Designing a minibinder against a Rap1a immunity protein domain

The target is a Rap1a immunity protein domain-containing protein from Alphaproteobacteria, possibly just one domain of it: MRKSSLAQIAAITAIAFASSMPTYAASESVKTKEFLTYDYASQEYFIKLTINTATVIATQIRPDMAQCIASWYGDTPAETKKKDAEILATMKRLPETYPSAVLIAILQKHCGKFGK

The starting binder has 93 residues: MEKEKVVEQFFSYVELVLGGSPEAEALKKLIKEEKEEYDKNDPNRPNFYGAEELREAFKDVSDEDLIKLLAVMANYGISPKEFEKLKEEVKKL

Computed backbone of the complex, before any changes:
């Protein structure tokens, strides 16, 4: 347990090196263009799950980033619904990439890097 | 169905980083239960589902593994180099 799941991850951290870091397998992953064909409730759930997960992680490793994300995304249904719509509009411009990657890029646009 | 695909994709992130751990099983159970509540379309449901439960589930996960989970979310299907280009494109939008 302690070692087997880390082999892949150790390779990622050993080098910090954009050109040498692995791309995780994506053969069965959903591209943004397919994601955009899903019903709104599924899109909304994925967006909220991804942002909520990123915020919780940032609370533990980069609290200033977590606070920025929470402030940007909002607290009320009206605020977050507006942000979800902006996120979906951005995804429409990027159909050949992946929804989680687009989401993380959007968070970093507004709030900076997680790794600071 | 499409609803299951978005949940299965998130489970892939969790398996890549935490596979075989009690934390991974707890997170999968939480996500499955939260999705079931979300699908009921209850107008009184909270705006963010499971935030405190996610904090509790992650509290015993190392910072190293949490950073890896973020990296998986950013680099699933896209290299770090391609992700940097994506960030530049997103800034223009």
């Amino acid at each position: 347990m302690r070692k087997s799941s880390l082999a892949q991850i150790a390779a990622i951290t050993a080098i910090a090196f954009a050109s040498s870091m692995p791309t995780y397998a994506a053969s069965e992953s959903v591209k943004t263009k397919e994601f955009l064909t899903y019903d709104y409730a599924s899109q909304e759930y994925f967006i909220k799950l991804t942002i909520n997960t990123a915020t919780v992680i940032a609370t533990q490793i980069r609290p200033d980033m977590a606070q920025c994300i929470a402030s940007w995304y909002g607290d009320t249904p009206a605020e977050t619904k507006k942000k979800d719509a902006e996120i979906l509009a951005t995804m429409k411009r990027l159909p050949e990439t992946y929804p989680s990657a687009v989401l993380i890029a959007i968070l970093q646009k507004h709030c900076g890097k997680f790794g600071k | 169905m499409e609803k299951e695909k978005v949940v299965e994709q998130f489970f892939s992130y969790v398996e890549l980083v935490l596979g075989g751990s009690p934390e991974a099983e707890a997170l999968k159970k939480l996500i499955k239960e939260e999705k079931e509540e979300y699908d009921k379309n209850d107008p009184n449901r909270p705006n963010f589902y499971g935030a405190e439960e996610l904090r509790e589930a992650f509290k015993d996960v190392s910072d190293e593994d949490l950073i890896k989970l973020l990296a998986v979310m950013a680099n699933y299907g896209i290299s770090p180099k391609e992700f940097e280009k994506l960030k530049e494109e997103v800034k223009k939008l």

The site is mostly helical. The binder's first two helices meet the target around Y38, Y45 and L49, its third and fourth cover the stretch from N52 to I61, and its fifth lies along A101 and A105. All structures and binding outcomes here are computed, and none is measured. Each variant mutates the binder and is compared with the parent sequence, meaning the best design so far.

Problem: Binder K35, in helix 2, packs against target Y45. Is the K35A variant predicted to outperform the parent sequence?

Solution: Yes, it outperforms it in the model, and K35A is carried forward. Alanine still touches Y45. Binder K3 now reaches that ring too and binder Y13 meets target F46, although the salt bridge from binder K5 to target E34 is lost. A small side chain probably lets the helices settle more closely around Y45.

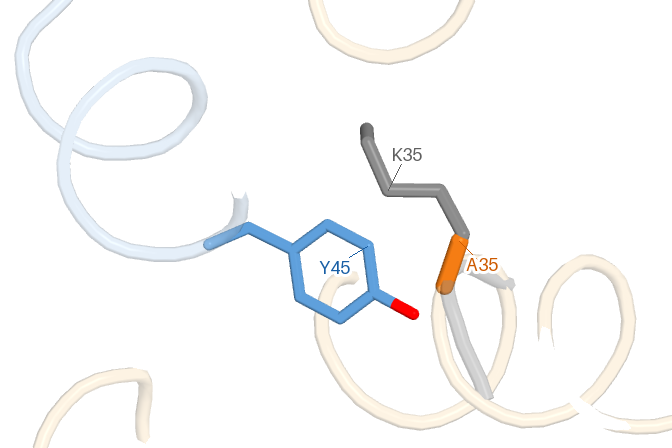
K35A beside target Y45, with the old side chain gray, the new one orange and target residues blue. In every panel, a dashed line is a polar contact in that particular model; only those that persist from model to model count as bonds in the text.

Problem: Binder Q9, in helix 1, touches target S29 and hydrogen-bonds to the backbone of V30. Is predicted binding enhanced by Q9M?

Solution: No, it is essentially unaltered, so Q9 stays. Methionine packs against target S29, V30, F46 and P99 but cannot make the hydrogen bond. The gain and loss may cancel.

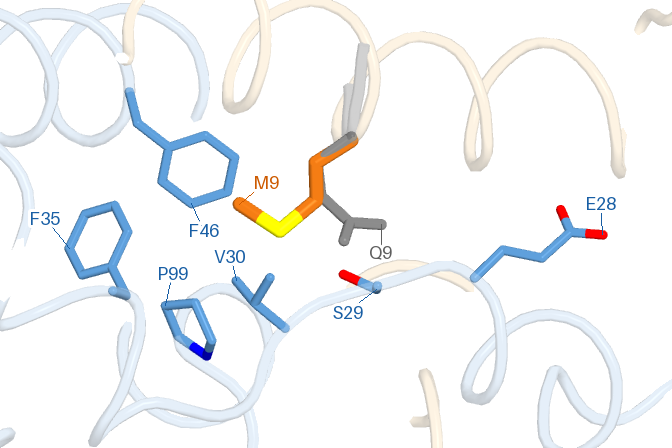
Q9M with target S29, V30, F46 and P99.

Problem: Binder F48, in a loop, only grazes target N52. How does F48H affect predicted binding?

Solution: It probably matches the parent sequence and is set aside. Histidine hydrogen-bonds to the backbone of target G74, and binder N47 touches target D75. A hydrogen bond in a loop may gain little over one to water.

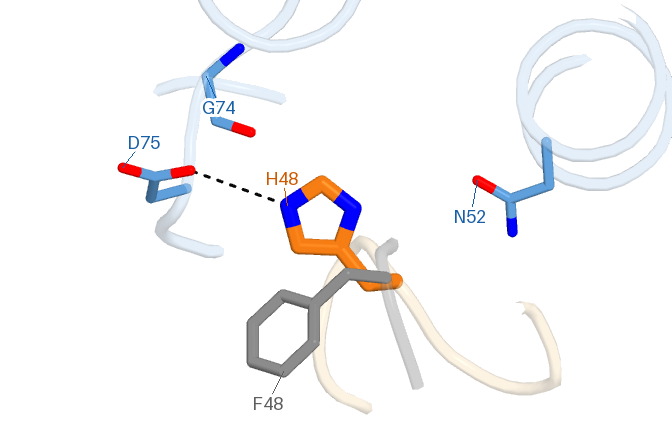
F48H with target N52, G74 and D75.

Problem: Binder E2, at the N-terminus, packs on target Y38, hydrogen-bonds with D39 and S42, and sits near the like charge of D39. Is the binder predicted to be worse after E2H?

Solution: No, it is modelled to bind about the same, and E2 stays. Histidine keeps the Y38 contact, hydrogen-bonds to D39 and removes the charge conflict. That repulsion apparently costs little.

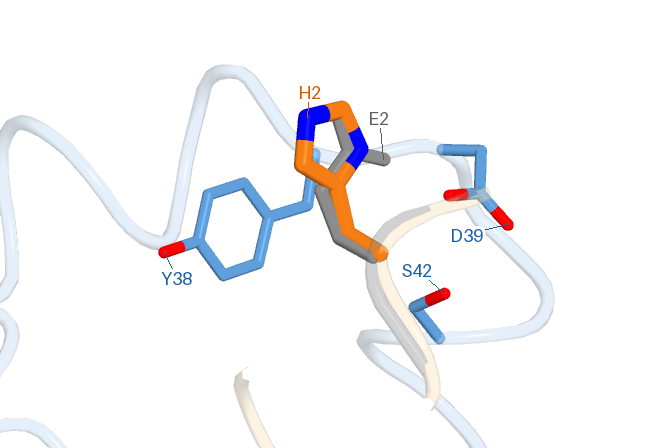
E2H with target Y38, D39 and S42.

Problem: Binder K3, in helix 1, rests on target Y45, and its backbone hydrogen-bonds to S42. Where does K3M stand relative to the parent sequence in predicted binding?

Solution: It comes out ahead, so the parent sequence becomes K35A+K3M. Methionine keeps both interactions and also packs on S42. Binder V6 gains target S42 and binder I31 gains target Y45, while some contacts farther away lapse. An uncharged, flexible side chain likely covers this patch better than lysine does.

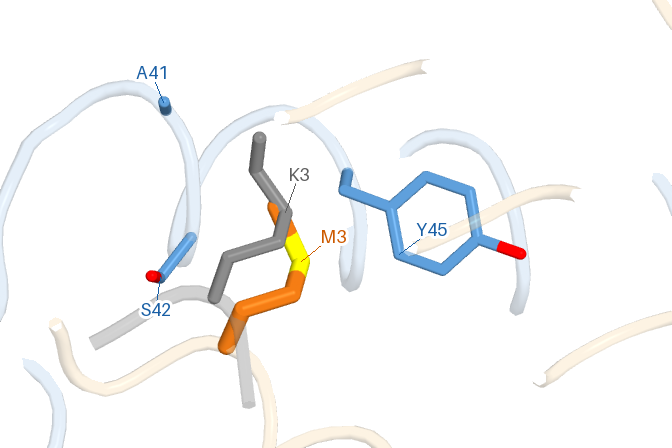
K3M with target A41, S42 and Y45.

Problem: In the new parent sequence, binder Q9 touches target S29 and V30 and still bonds to the V30 backbone. Is Q9M bad news for predicted binding here?

Solution: No, it is neither good nor bad, and Q9 stays. Methionine contacts target V30, F35, F46 and P99. Again, nonpolar packing seems only to repay the lost hydrogen bond.

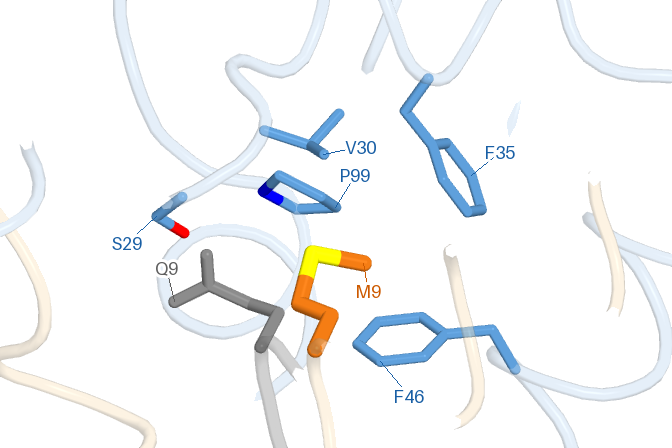
Q9M with target V30, F35, F46 and P99.

Problem: Binder E2 lies on target Y38 and bonds to the backbone of D39, close to its negative charge. Does the E2D variant outperform the parent sequence in the model?

Solution: No, they perform alike, and E2D is dropped. Aspartate keeps these interactions, repulsion included, and also packs on D39. The chain end can probably accommodate either length.

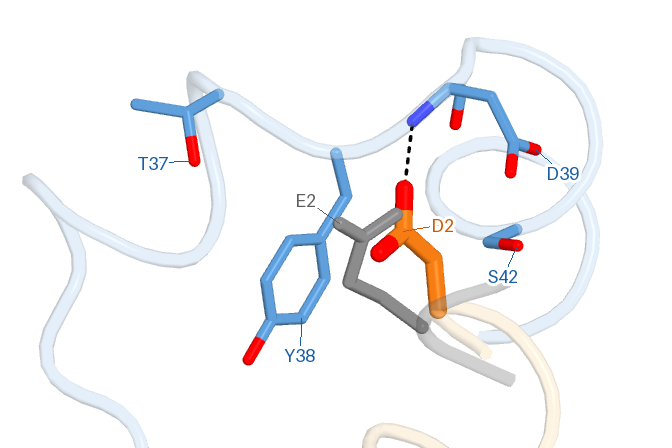
E2D with target Y38, D39 and S42.

Problem: Binder V90, in helix 5, packs against target A105, I106 and K109. Is predicted binding enhanced by V90Y?

Solution: No, it is greatly diminished, and V90 stays. Tyrosine finds no lasting contact and the binder shifts. Binder I78, E82 and K85 lose touch with target Y98, E96 and L94, respectively. The ring is probably too large for valine's niche and pries this end of the binder away.

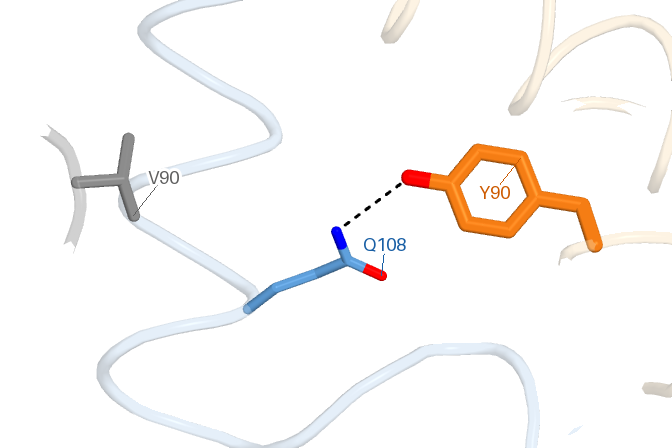
V90Y near target Q108, with the old binder laid onto the new pose.

Problem: Binder K59, in helix 3, just brushes target Q60. How does K59H affect predicted binding?

Solution: It probably matches the parent sequence and is not kept. Histidine has no stable target contact, although contacts rearrange around binder F48 and Y49. Position 59 seems too peripheral to matter much.

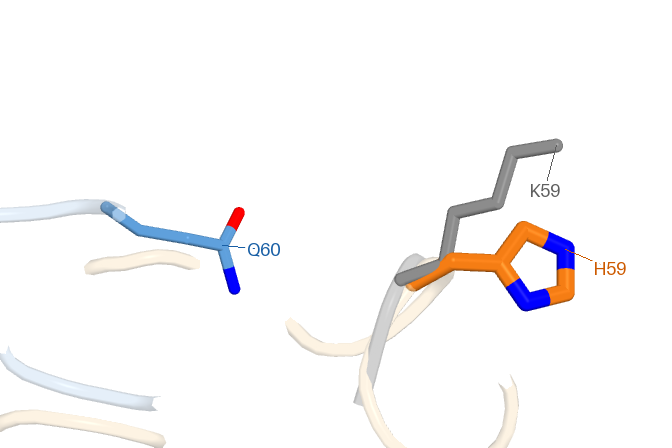
K59H near target Q60.

Problem: Binder Y49, in a loop, hydrogen-bonds through its backbone to target N52. Is the binder predicted to be worse after Y49F?

Solution: No, modelled binding is about the same, and Y49 stays. Phenylalanine has no persistent contact with the target. Neither the hydroxyl nor that backbone bond appears to contribute much.

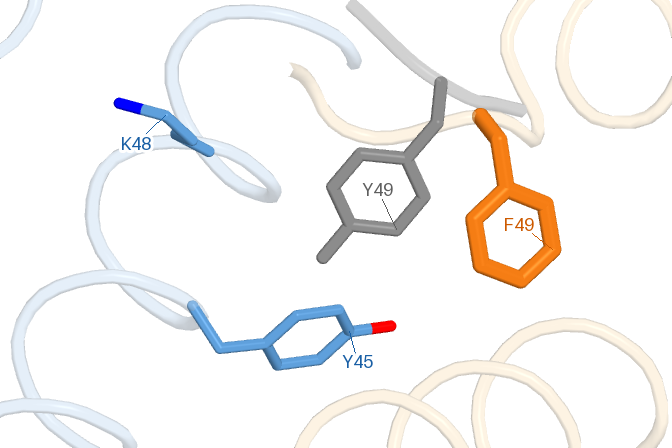
Y49F near target Y45 and K48.

Problem: Binder E2 still touches target Y38 and bonds to the backbone of the similarly charged D39. Where does E2R stand in predicted binding?

Solution: It is level with the parent sequence, so E2 stays. Arginine keeps only the Y38 contact and forms no salt bridge with D39. Glutamate, histidine, aspartate and arginine all touch Y38 and fare alike, suggesting that charge matters little here.

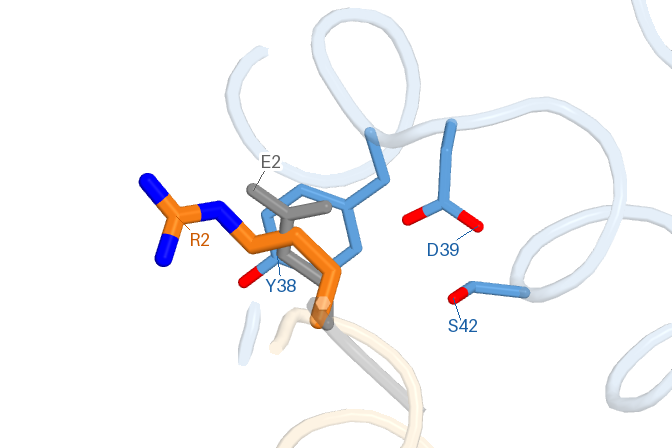
E2R with target Y38, D39 and S42.

Problem: Binder L70, in helix 4, packs among target A54, I57 and F114. Is L70H bad news for predicted binding?

Solution: Yes, it is very bad news, and L70 stays. The model cannot place this variant on the target with confidence, so its contacts are unknown. A polar ring would likely shed water in this hydrophobic pocket without finding hydrogen-bond partners in return.

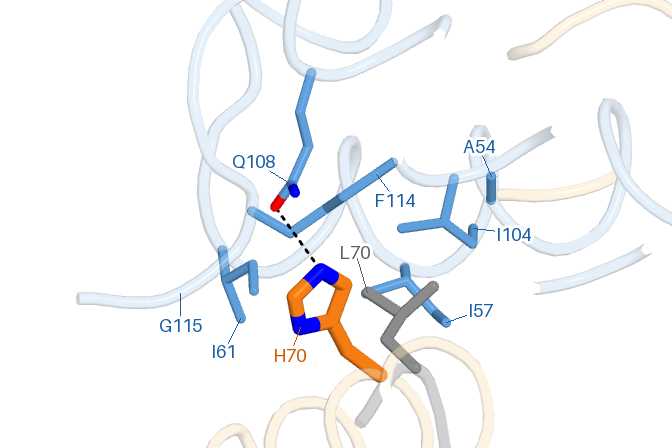
L70H with target A54, I57, I104 and F114.

Problem: Binder Y38, in helix 2, packs on target E44 and Y45 and hydrogen-bonds to E44. Is the Y38F variant predicted to outperform the parent sequence?

Solution: No, they perform alike, and the tyrosine stays. Phenylalanine gives up the hydrogen bond but packs on target A41, E44, Y45 and K48. The ring probably does most of the work.

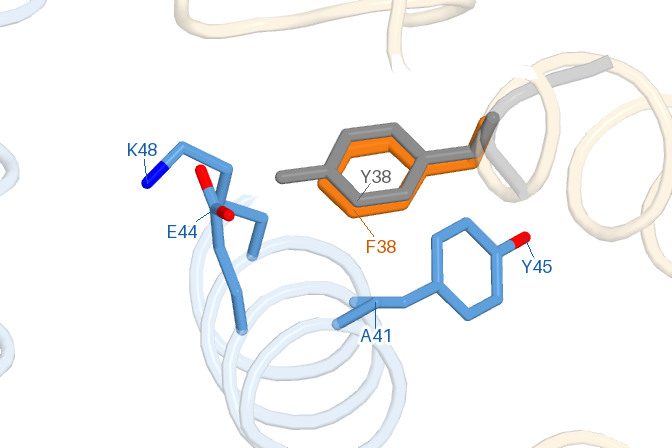
Y38F with target A41, E44, Y45 and K48.

Problem: Binder M73, in helix 4, touches target T50, and its backbone hydrogen-bonds to S100 and A101. Is predicted binding enhanced by M73Y?

Solution: No, it is essentially unaltered, and M73 stays. Tyrosine keeps those interactions and adds packing on target T53, S100 and I104. There is apparently room for a ring, but binder V6, V7 and Q9 lose contacts, which may offset the gain.

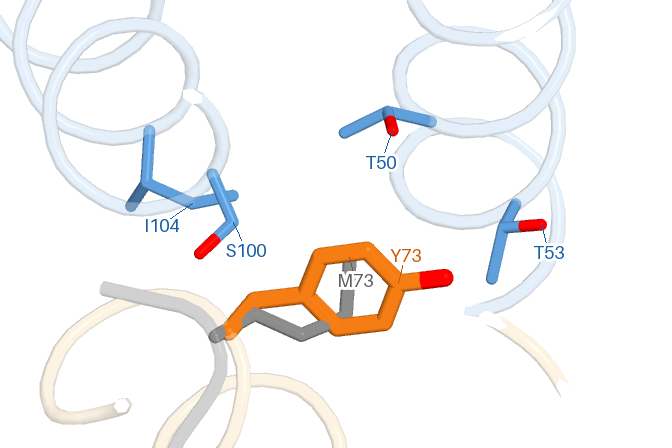
M73Y with target T50, T53, S100 and I104.

Problem: Binder A35, in helix 2, sits against target Y45. How does A35F affect predicted binding?

Solution: It probably underperforms the parent sequence, so A35 stays. Phenylalanine hardly reaches Y45, the binder shifts, and binder I31 and E34 lose their packing and hydrogen bond, respectively, with that tyrosine. Alanine does better than both lysine and phenylalanine, which suggests that space here is tight.

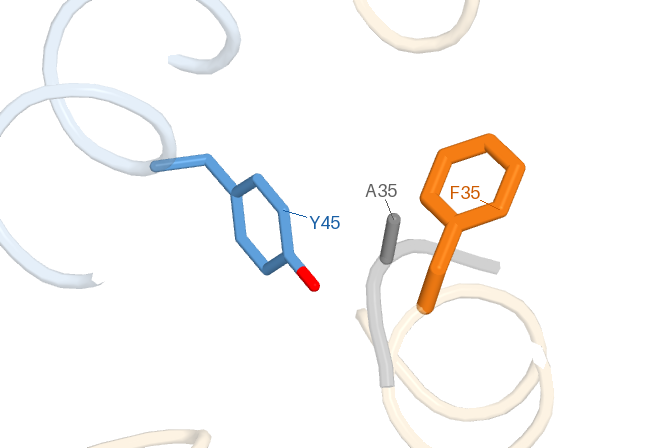
A35F beside target Y45.

Problem: Binder L54, in helix 3, packs on target N52. Is the binder predicted to be worse after L54K?

Solution: No, it is modelled to bind about the same, and L54 stays. The binder shifts, with lysine touching target N52 and V56 and binder F58 reaching target I57. Lysine's carbon chain may stand in for leucine while its charge stays in water.

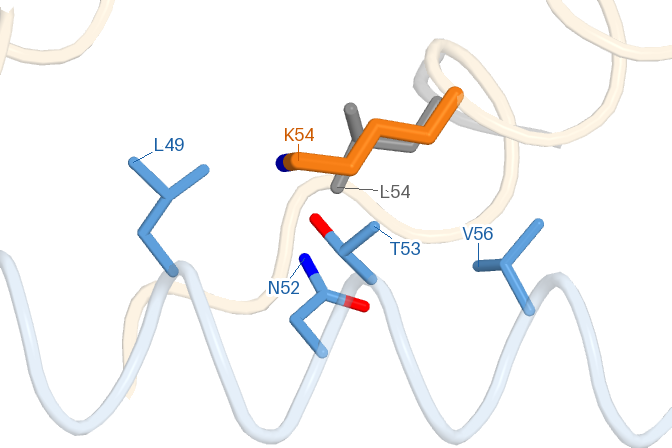
L54K with target N52 and V56.

Problem: Binder G77, in the loop after helix 4, makes only faint contact with target Y98. Where does G77F stand in predicted binding?

Solution: It falls behind the parent sequence, and G77 stays. Phenylalanine packs on target A25, S29 and Y98, and helix 5 gains some contacts. However, binder Q9 leaves target S29, binder E82 leaves target E96, and binder E34 loses its bond to target Y45. The turn may need glycine's backbone freedom, or the ring may crowd its neighbors.

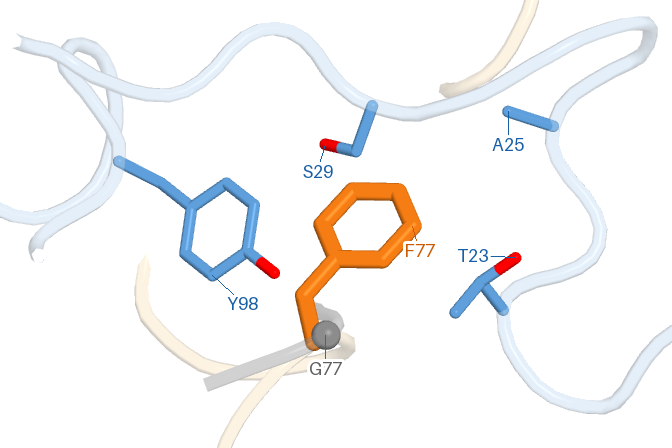
G77F with target A25, S29 and Y98.

Problem: Binder E34, in helix 2, both packs on and hydrogen-bonds to target Y45. Is E34I bad news for predicted binding?

Solution: No, it is neither good nor bad, and the glutamate stays. Isoleucine keeps the packing without the bond, and binder Y38 also loses its bond to target E44. Covering Y45 seems to matter more than these polar links.

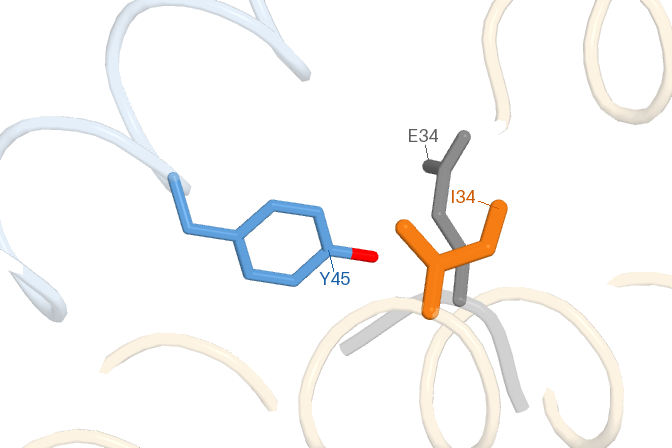
E34I beside target Y45.

Problem: Binder N47, in a loop, packs on target T80 and hydrogen-bonds to it and to the T76 backbone. Is the N47S variant predicted to outperform the parent sequence?

Solution: No, they perform alike, and N47 stays. The shorter serine holds no steady contact, and binder F48 leaves target N52. These interactions at the rim probably add little.

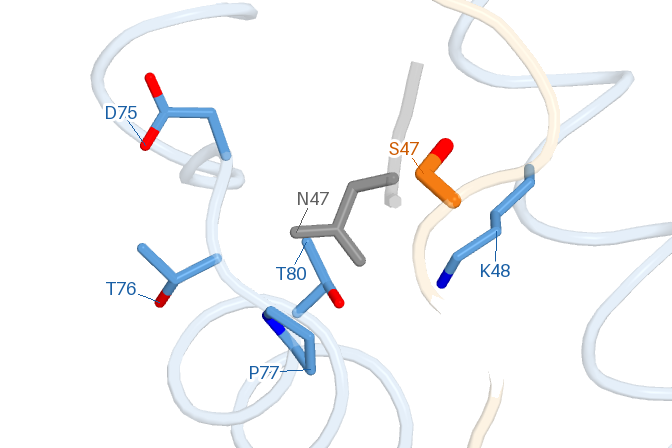
N47S with target T76 and T80.

The best design is K35A+K3M, which is predicted to bind far better than the start and has a confidently modelled interface: MEMEKVVEQFFSYVELVLGGSPEAEALKKLIKEEAEEYDKNDPNRPNFYGAEELREAFKDVSDEDLIKLLAVMANYGISPKEFEKLKEEVKKL

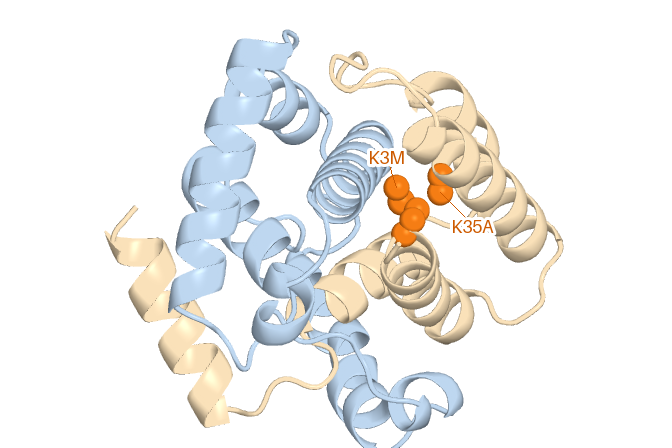
The final complex, with the target pale blue, the binder pale orange and the side chains that differ from the start as orange spheres.

The predictions favor close, nonpolar packing on this target. Around target S42 and Y45, they prefer methionine to lysine at binder position 3 and a small alanine at 35, while either aromatic tried serves at 38. Binder L70, among target A54, I57 and F114, and binder V90, against target A105, I106 and K109, appear to carry the interface and to need compact aliphatic side chains. Binder V6, F10, F58, L66 and L86 supply further modelled packing, though none is mutated here. Glycine is favored over phenylalanine at 77.

The predictions argue against bulky rings at binder positions 35, 77 and 90, and against a polar ring at 70. They are indifferent to the substitutions tried at 2, 9, 34, 47, 48, 49, 54, 59 and 73, so an added contact or a hydrogen bond at the rim is not in itself expected to improve binding.